# A minibinder against a Nocardiaceae phosphoserine phosphatase

A tryptophan on a helix near the N-terminus of this Nocardiaceae phosphoserine phosphatase marks one end of a site that extends to the enzyme's β-strands. The starting minibinder, 67 residues long, lays a helix against that tryptophan and pairs a strand with the target's strands. All structures and binding outcomes here are computed, and none is measured experimentally.

Target sequence: MKKSAVIDAKGWRGVSTKVVDRWLDDLPLIAGIGEVVSWCRSRRLEPVLASLAWQPVSTAMARRHGFTANGGPRVGISGLVYDGTVAEHFNEYDKRDRALAFAAERGVPTQRCCAIGDSRSDIPLFSALQTTLALNADTATRKVATTAMTAQDLTEVVPWLQQWERGLD

Starting binder: SSSSFLNKQSAILIPKPKGISDEEFEAYAREAIVEHPSYSLSESELSGLSPETLKRQKKRFFRMLQR

Predicted structure:
């Protein structure tokens, strides 16, 4: 059953924004993210986070690993606590559009982009790109992506990234 | 412990500009290092809640993020 942003936002109600910031230091993520970001930068590549995570979560991921944070739904704040409202709605089509806008603002056409994702919410973005990797993904996402794989460490995608980059020039 | 790819419906987009210099890349790339707010106060002092209550709230919060 699909959960609405309104229901999810209510779960944040009354929690201190500063406490959440500290809790998010413990957010569990796949191993290897920092290594992949470093590899990207060594190749003059700037990875961008395209996520439906609530904005405090996206900011925490960006902070931890050097991603560029780019959108997400926003929970309302009253004083120093989250108020449980949806201050900004953000769906999978906004995720696609915001990611493509990041590339377009920098003069990069979709043919010179790749994307890596794990969920059905990535299908709109994947459908707009020629080179996509479904990583640890469900069947629907794997069917749309150009490549599918599983991994326990994100560095396992680096050979795929190398092949993609070689194909561009 | 166990973790998802990037948590809750996340993807990475990687654009590659053509013919970019080091100087142009630095201007193009965004510095993603956001200074972590450094709070000297404990979670209890920040919230006014007991450590026991905060432990339950934290577990509920992370379970909510995984849904």
């Amino acid at each position: 059953m699909k959960k609405s942003a309104v229901i999810d936002a209510k779960g944040w109600r009354g929690v201190s924004t500063k406490v959440v910031d500290r809790w998010l230091d413990d957010l569990p993520l796949i191993a290897g993210i920092g290594e992949v970001v470093s590899w990207c930068r060594s190749r003059r590549l700037e990875p961008v986070l395209a996520s439906l995570a609530w904005q405090p979560v996206s900011t925490a991921m960006a902070r931890r690993h050097g991603f560029t944070a780019n959108g997400g739904p926003r929970v309302g704040i009253s004083g120093l606590v989250y108020d449980g409202t949806v201050a900004e709605h953000f769906n999978e089509y906004d995720k696609r559009d915001r990611a493509l806008a990041f590339a377009a603002e920098r003069g990069v056409p979709t043919q010179r982009c790749c994307a890596i994702g794990d969920s059905r919410s990535d299908i709109p973005l994947f459908s707009a790109l020629q080179t996509t990797l479904a990583l640890n993904a469900d069947t629907a996402t794997r069917k749309v992506a150009t490549t599918a794989m599983t991994a326990q460490d994100l560095t396992e995608v680096v050979p795929w990234l190398q092949q993609w980059e070689r194909g561009l020039d | 412990s166990s973790s998802s790819f990037l948590n809750k419906q996340s993807a990475i987009l990687i654009p590659k500009p053509k013919g970019i210099s080091d100087e142009e890349f630095e201007a193009y790339a965004r510095e993603a290092i956001v200074e972590h707010p450094s709070y000297s106060l404990s979670e209890s002092e920040l919230s006014g809640l007991s450590p026991e209550t905060l432990k339950r709230q934290k577990k509920r919060f992370f379970r909510m993020l995984q849904r």

Edits always refer to the binder. Each mutant is compared with the parent sequence, the best design up to that point.

## The strand and the terminal segments

Q9S/A11V, in the binder's strand, is predicted to bind more tightly and becomes the parent sequence. The modelled strand slides by one residue. Backbone pairing with target L52 passes from binder position 9 to K8, and pairing with target A50 from position 11 to S10. Binder S9 hydrogen-bonds to target S51, while V11 takes over from I12 against target P47, F67 and I116. Valine favors strands and suits these nonpolar neighbors, which may stabilize the new register, although neither edit is tested alone.

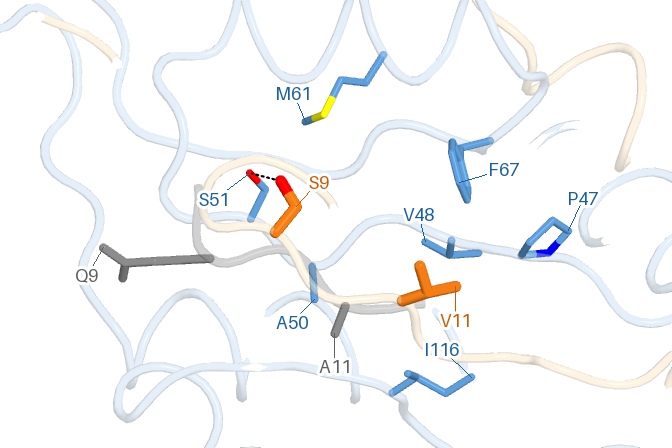
Q9S/A11V near target P47, A50, S51, F67 and I116, with the old binder overlaid on the new pose, old side chains gray, new ones orange and target residues blue. Here and below, any dashes link polar atoms that lie close in one sampled model; the discussion ignores those that don't recur across predictions.

S2N/S4L/F62L is predicted to be tolerated, with no clear gain, and the parent sequence stays. In the binder's N-terminal loop, N2 hydrogen-bonds to the backbone of target L29 and L4 reaches target L27, but F5 loses its backbone bond to target I30. In the last helix, L62 only grazes target W23 and L27, which the phenylalanine covered. These gains and losses may offset each other.

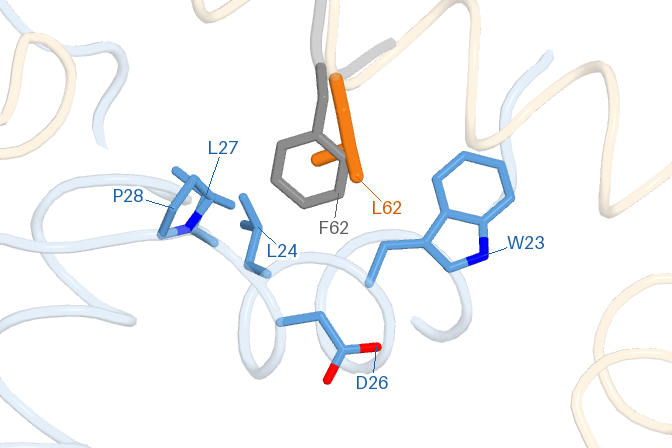
F62L beside target W23, D26, L27 and P28.

S10L/K58V is predicted to be severely damaging, and no reliable complex emerges. In the parent sequence, S10 pairs with target A50 and hydrogen-bonds to target D122, while K58 in the last helix lies on target W23 and forms a salt bridge with target D26. Both replacements remove polar groups, but without a dependable pose the cause remains uncertain.

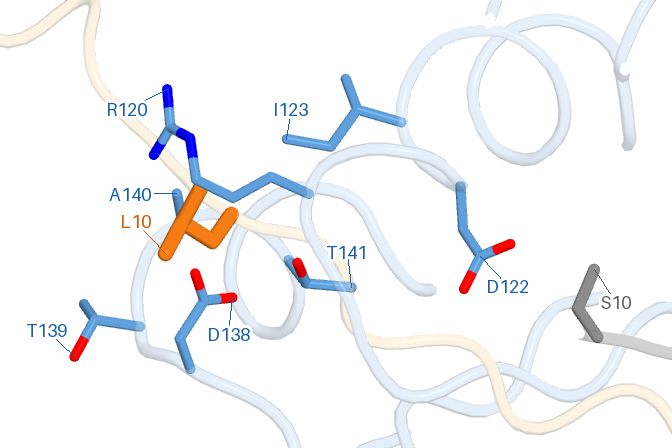
S10L near target R120, D122 and I123, with the mutant overlaid on the earlier design's pose.

## The first helix and neighboring segments

E26Y/V34T is expected to reduce affinity. E26, in the binder's first helix, forms a salt bridge with target R44, whereas tyrosine rests against target R41. Loop residue V34 lightly brushes target T59 and R63, and threonine holds no lasting contact. Removing an acid from beside these arginines is a plausible cost.

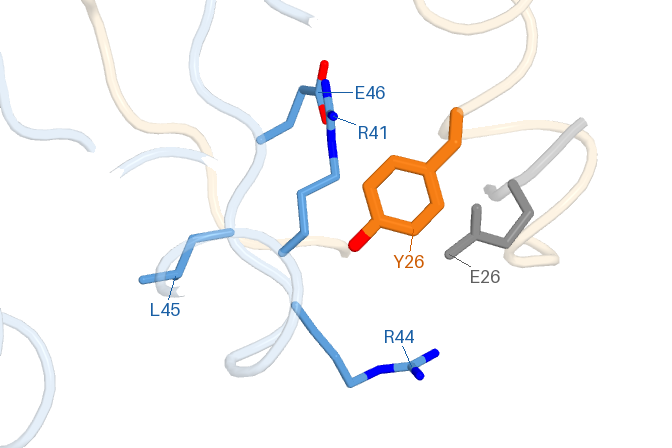
E26Y near target R41 and R44, with the old binder overlaid on the new pose.

S9Q/V11A/H36R is predicted to bind more weakly. With the starting strand residues restored, the original register returns: Q9 pairs with target L52, and A11 with target A50 instead of I116. Replacing loop residue H36 with arginine keeps contact with target R63 and adds a salt bridge to target D25. The result supports the shifted register, though the arginine's own effect cannot be separated.

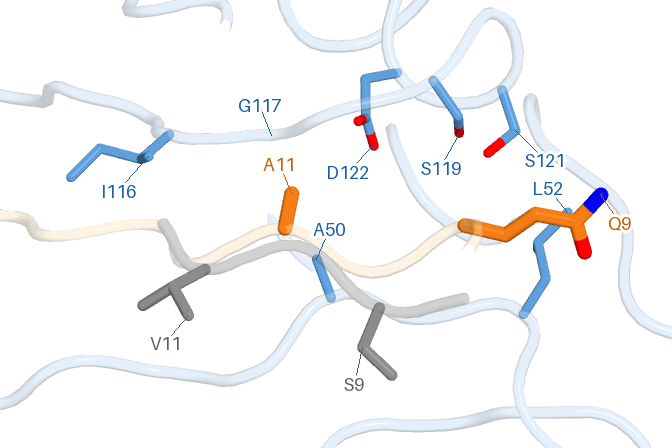
S9Q/V11A near target A50, L52 and I116, with the old binder overlaid on the new pose.

K8G/A32N/Q57M is computed to be unfavorable. Just before the strand, G8 keeps the backbone pairing with target L52 and adds bonds to target K95 and S119, but loses the lysine's contact with target A53. In the first helix, N32 sits more loosely against target T68 than alanine does, while M57 in the last helix meets target W23 as glutamine does. Glycine's flexibility may contribute, since the nearby binder residues F5 and L6 also lose contacts.

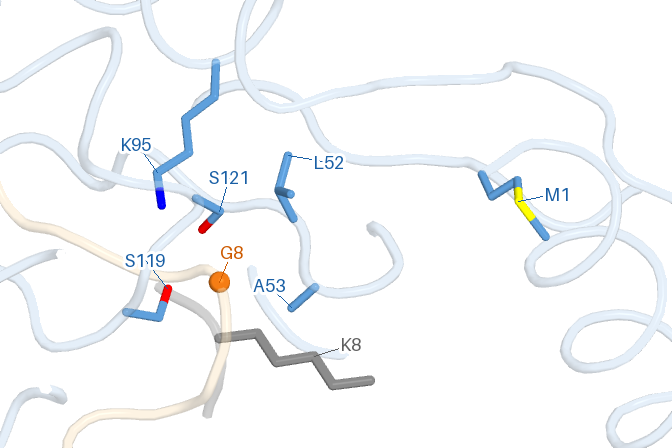
K8G among target L52, A53, K95 and S119.

## The C-terminal helices and the strand

F62L/R67H is predicted to bind about as tightly as the parent sequence and is not kept. L62 retains target D26 and L27 but gives up the ring's contacts with target W23 and P28, while binder L65 gains target W12 and L27. Neither residue at terminal position 67 engages the target consistently. Both F62L mutants thus suggest that this position does not require an aromatic ring.

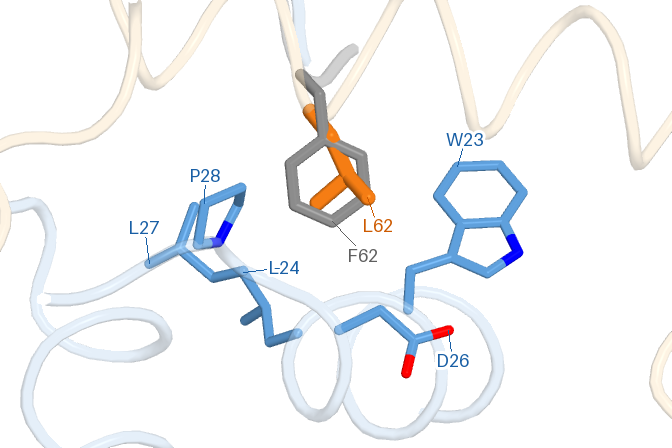
F62L next to target W23, D26, L27 and P28.

I12M/F25Y/M64Q is predicted to bind more weakly. In the strand, M12 keeps its backbone pairing but loses isoleucine's side-chain contact with target V48. In the first helix, Y25 hydrogen-bonds to the backbone of target R44 but leaves target L45 and E46. Near the C-terminus, Q64 trades methionine's contacts with target G11 and W12 for target D8. Each edit gives up some packing, which the new hydrogen bonds apparently do not repay.

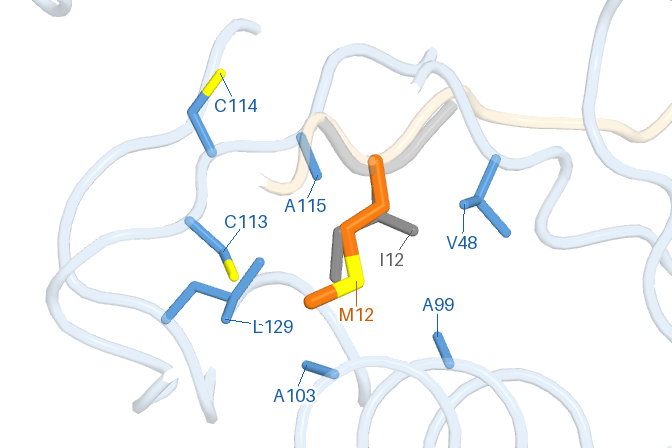
I12M among target V48, A99 and C113.

S10M/S47G is expected to reduce affinity sharply. M10 keeps the backbone pairing with target A50 and reaches target I116, L125 and F126, but cannot make the serine's side-chain hydrogen bonds, including that to target D122. In the second helix, G47 loses only a faint contact with target V19. As with leucine, a bulky nonpolar residue at position 10 may leave the aspartate without a partner, although glycine could also destabilize its helix.

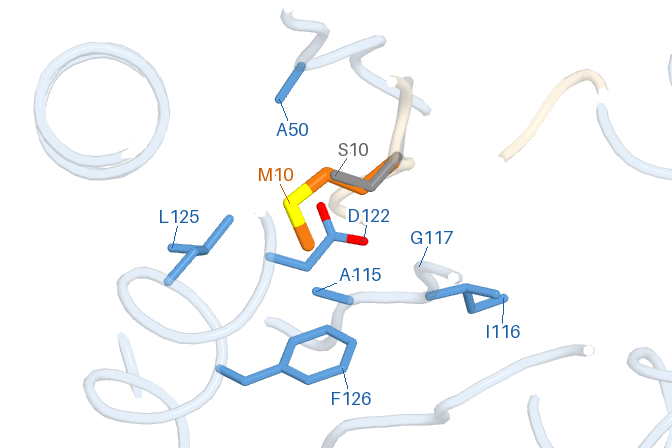
S10M among target A50, I116, D122, L125 and F126.

Y28W/F61L/F62W is computed to be strongly unfavorable. W28 in the first helix contacts target R106 just as tyrosine does, and W62 keeps most of its predecessor's neighbors but loses target W23. The largest local change is at position 61, where phenylalanine spans target W12, V20, W23 and L24 and leucine instead meets target G11, W12 and V15. Vacating that hydrophobic patch is a likely cost, though it is not isolated here.

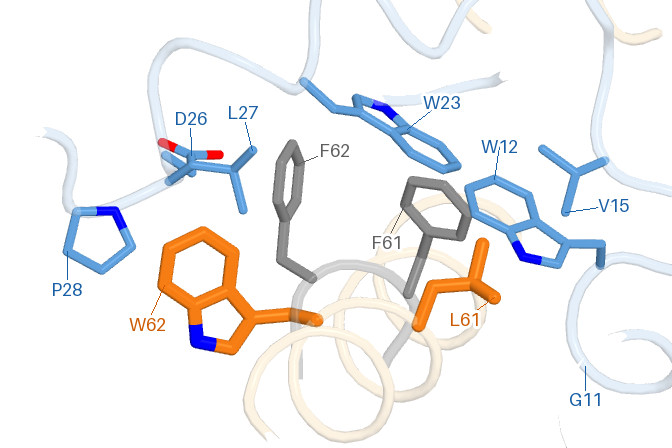
F61L/F62W near target W12, V15, W23, D26 and L27.

E43D/R67Y is predicted to be tolerated without improving on the parent sequence, which stays. In the second helix, the shorter acid exchanges a hydrogen bond to target W23 for a salt bridge with target R22 and contact with target V19, apparently an even trade. Tyrosine at position 67, like arginine and histidine, finds no regular partner.

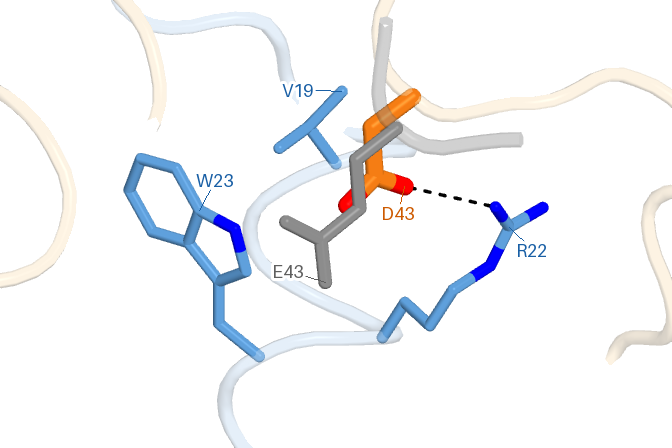
E43D beside target V19, R22 and W23.

S10D/K16Y is predicted to bind far more weakly. D10 leaves target A50 and D122 for L49 and S51, and the strand appears to slip toward its starting register. Just beyond the strand, Y16 abandons the lysine's backbone pairing with target R44 and settles near target R112, W164 and E165. Repulsion from target D122 could explain the slip. Leucine, methionine and aspartate at position 10 all accompany large losses, suggesting a need for a small, neutral hydrogen-bonding residue, though each comes with a second edit.

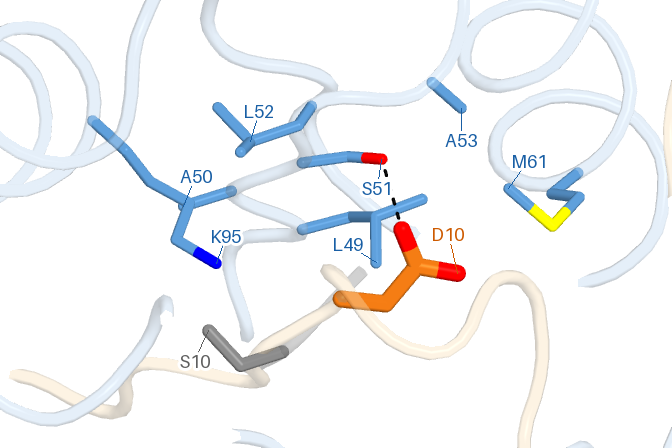
S10D near target L49, A50 and S51.

## The first helix, strand and flanking loops

A29R/R30Y is predicted to be damaging. In the first helix, A29 sits against target E46, but arginine loses this contact and brings its positive charge close to target R41. Y30 loses the slight contact that R30 has with the same target residue. Charge repulsion at position 29 is a reasonable explanation.

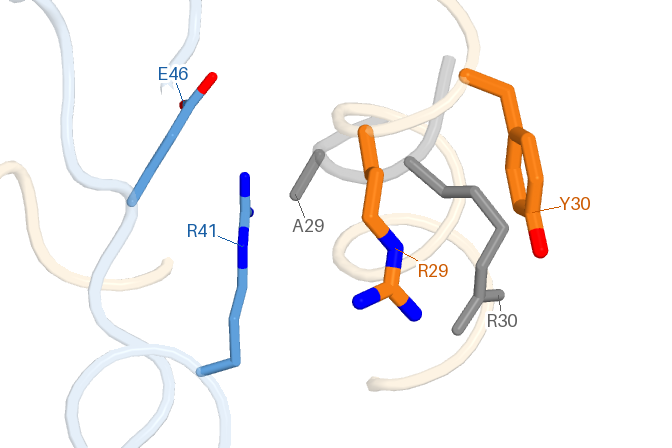
A29R/R30Y near target R41 and E46.

S4R/I14V/V34P is expected to enhance affinity and becomes the parent sequence. Where S4 only skims the target, R4 forms a backbone hydrogen bond with target I30. V14 loses contact with target V48 but preserves the strand pairing with target E46 and the packing around target F102, A103 and V108. P34 settles against target T59, A62 and R63, more closely than valine does. Proline may stiffen this loop in a suitable shape, but the gain belongs to the edits together.

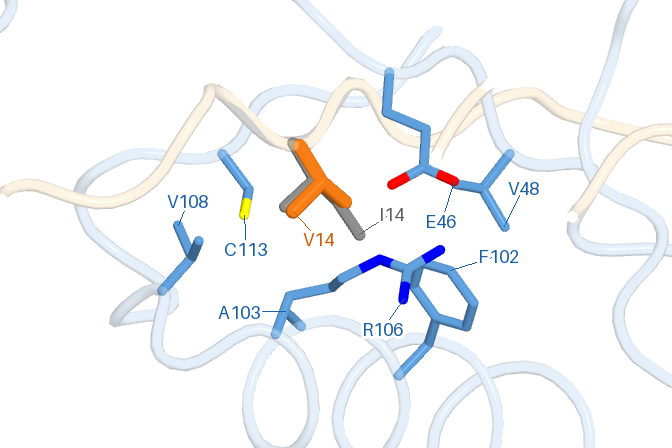
I14V among target E46, V48, F102, A103 and V108.

S3P/A29V is computed to be roughly neutral and is not carried forward. P3 firms up the serine's marginal contact with target I30, while V29 keeps target E46 and also reaches R41. Unlike arginine, valine brings no charge there, which may explain why it is accommodated. The added contacts yield no clear predicted benefit.

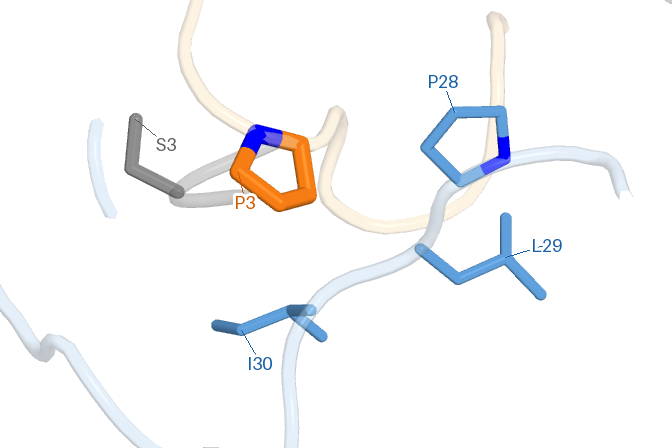
S3P near target P28, L29 and I30, with the old binder overlaid on the new pose.

K18Y/F25E is predicted to be highly damaging. Binder loop residue K18 contacts target D169, whereas tyrosine only brushes target R44. The ring of F25 covers target R44, L45 and E46, and glutamate makes no sustained contact, perhaps because it lacks that nonpolar surface and repels target E46. Tyrosine at position 25 also loses target L45 and E46 in an unfavorable mutant, so phenylalanine seems the best fit of those tried.

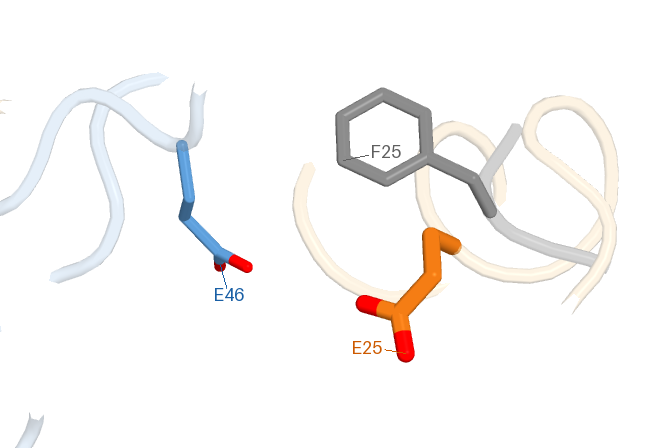
F25E near target E46, with the old binder overlaid on the new pose.

## The complete interface

The best design carries S4R/Q9S/A11V/I14V/V34P. It is predicted to bind much more tightly than the starting binder, and its interface is modelled with confidence.

Final binder: SSSRFLNKSSVILVPKPKGISDEEFEAYAREAIPEHPSYSLSESELSGLSPETLKRQKKRFFRMLQR

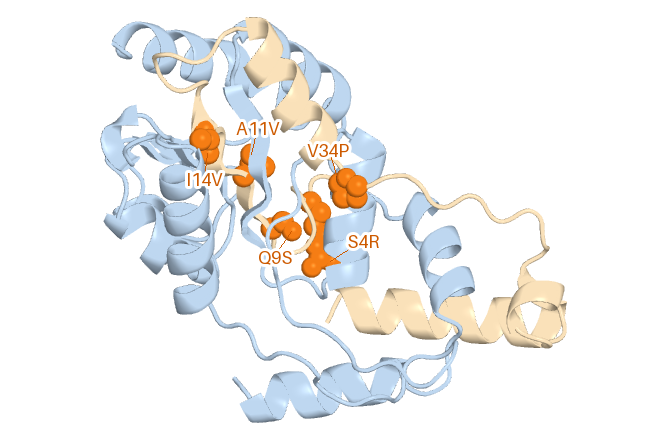
The whole final complex, with the target pale blue, the binder pale orange and side chains that differ from the start shown as orange spheres.

The predictions favor a binder strand that pairs with target R44 to L52 on one side and target C114 and I116 on the other. In the preferred register, binder S9 faces target S51 and the small hydroxyl side chain of S10 meets target D122. Branched nonpolar residues follow: V11 against target P47 and F67, I12 against V48 and A99, L13 against L161 and W164, and V14 against F102. Around the strand, the modelled interface uses binder F25 over target L45 and E46, proline at position 34 beside target R63, and F61 and M64 on the hydrophobic surface around target W12, with F61 also reaching W23.

The predictions argue against bulk or negative charge at binder position 10, polar replacements at 25, arginine at 29 and a smaller side chain at 61, while positions 3, 43, 62 and 67 appear more permissive. Because every mutant combines edits, these preferences for individual positions remain inferences.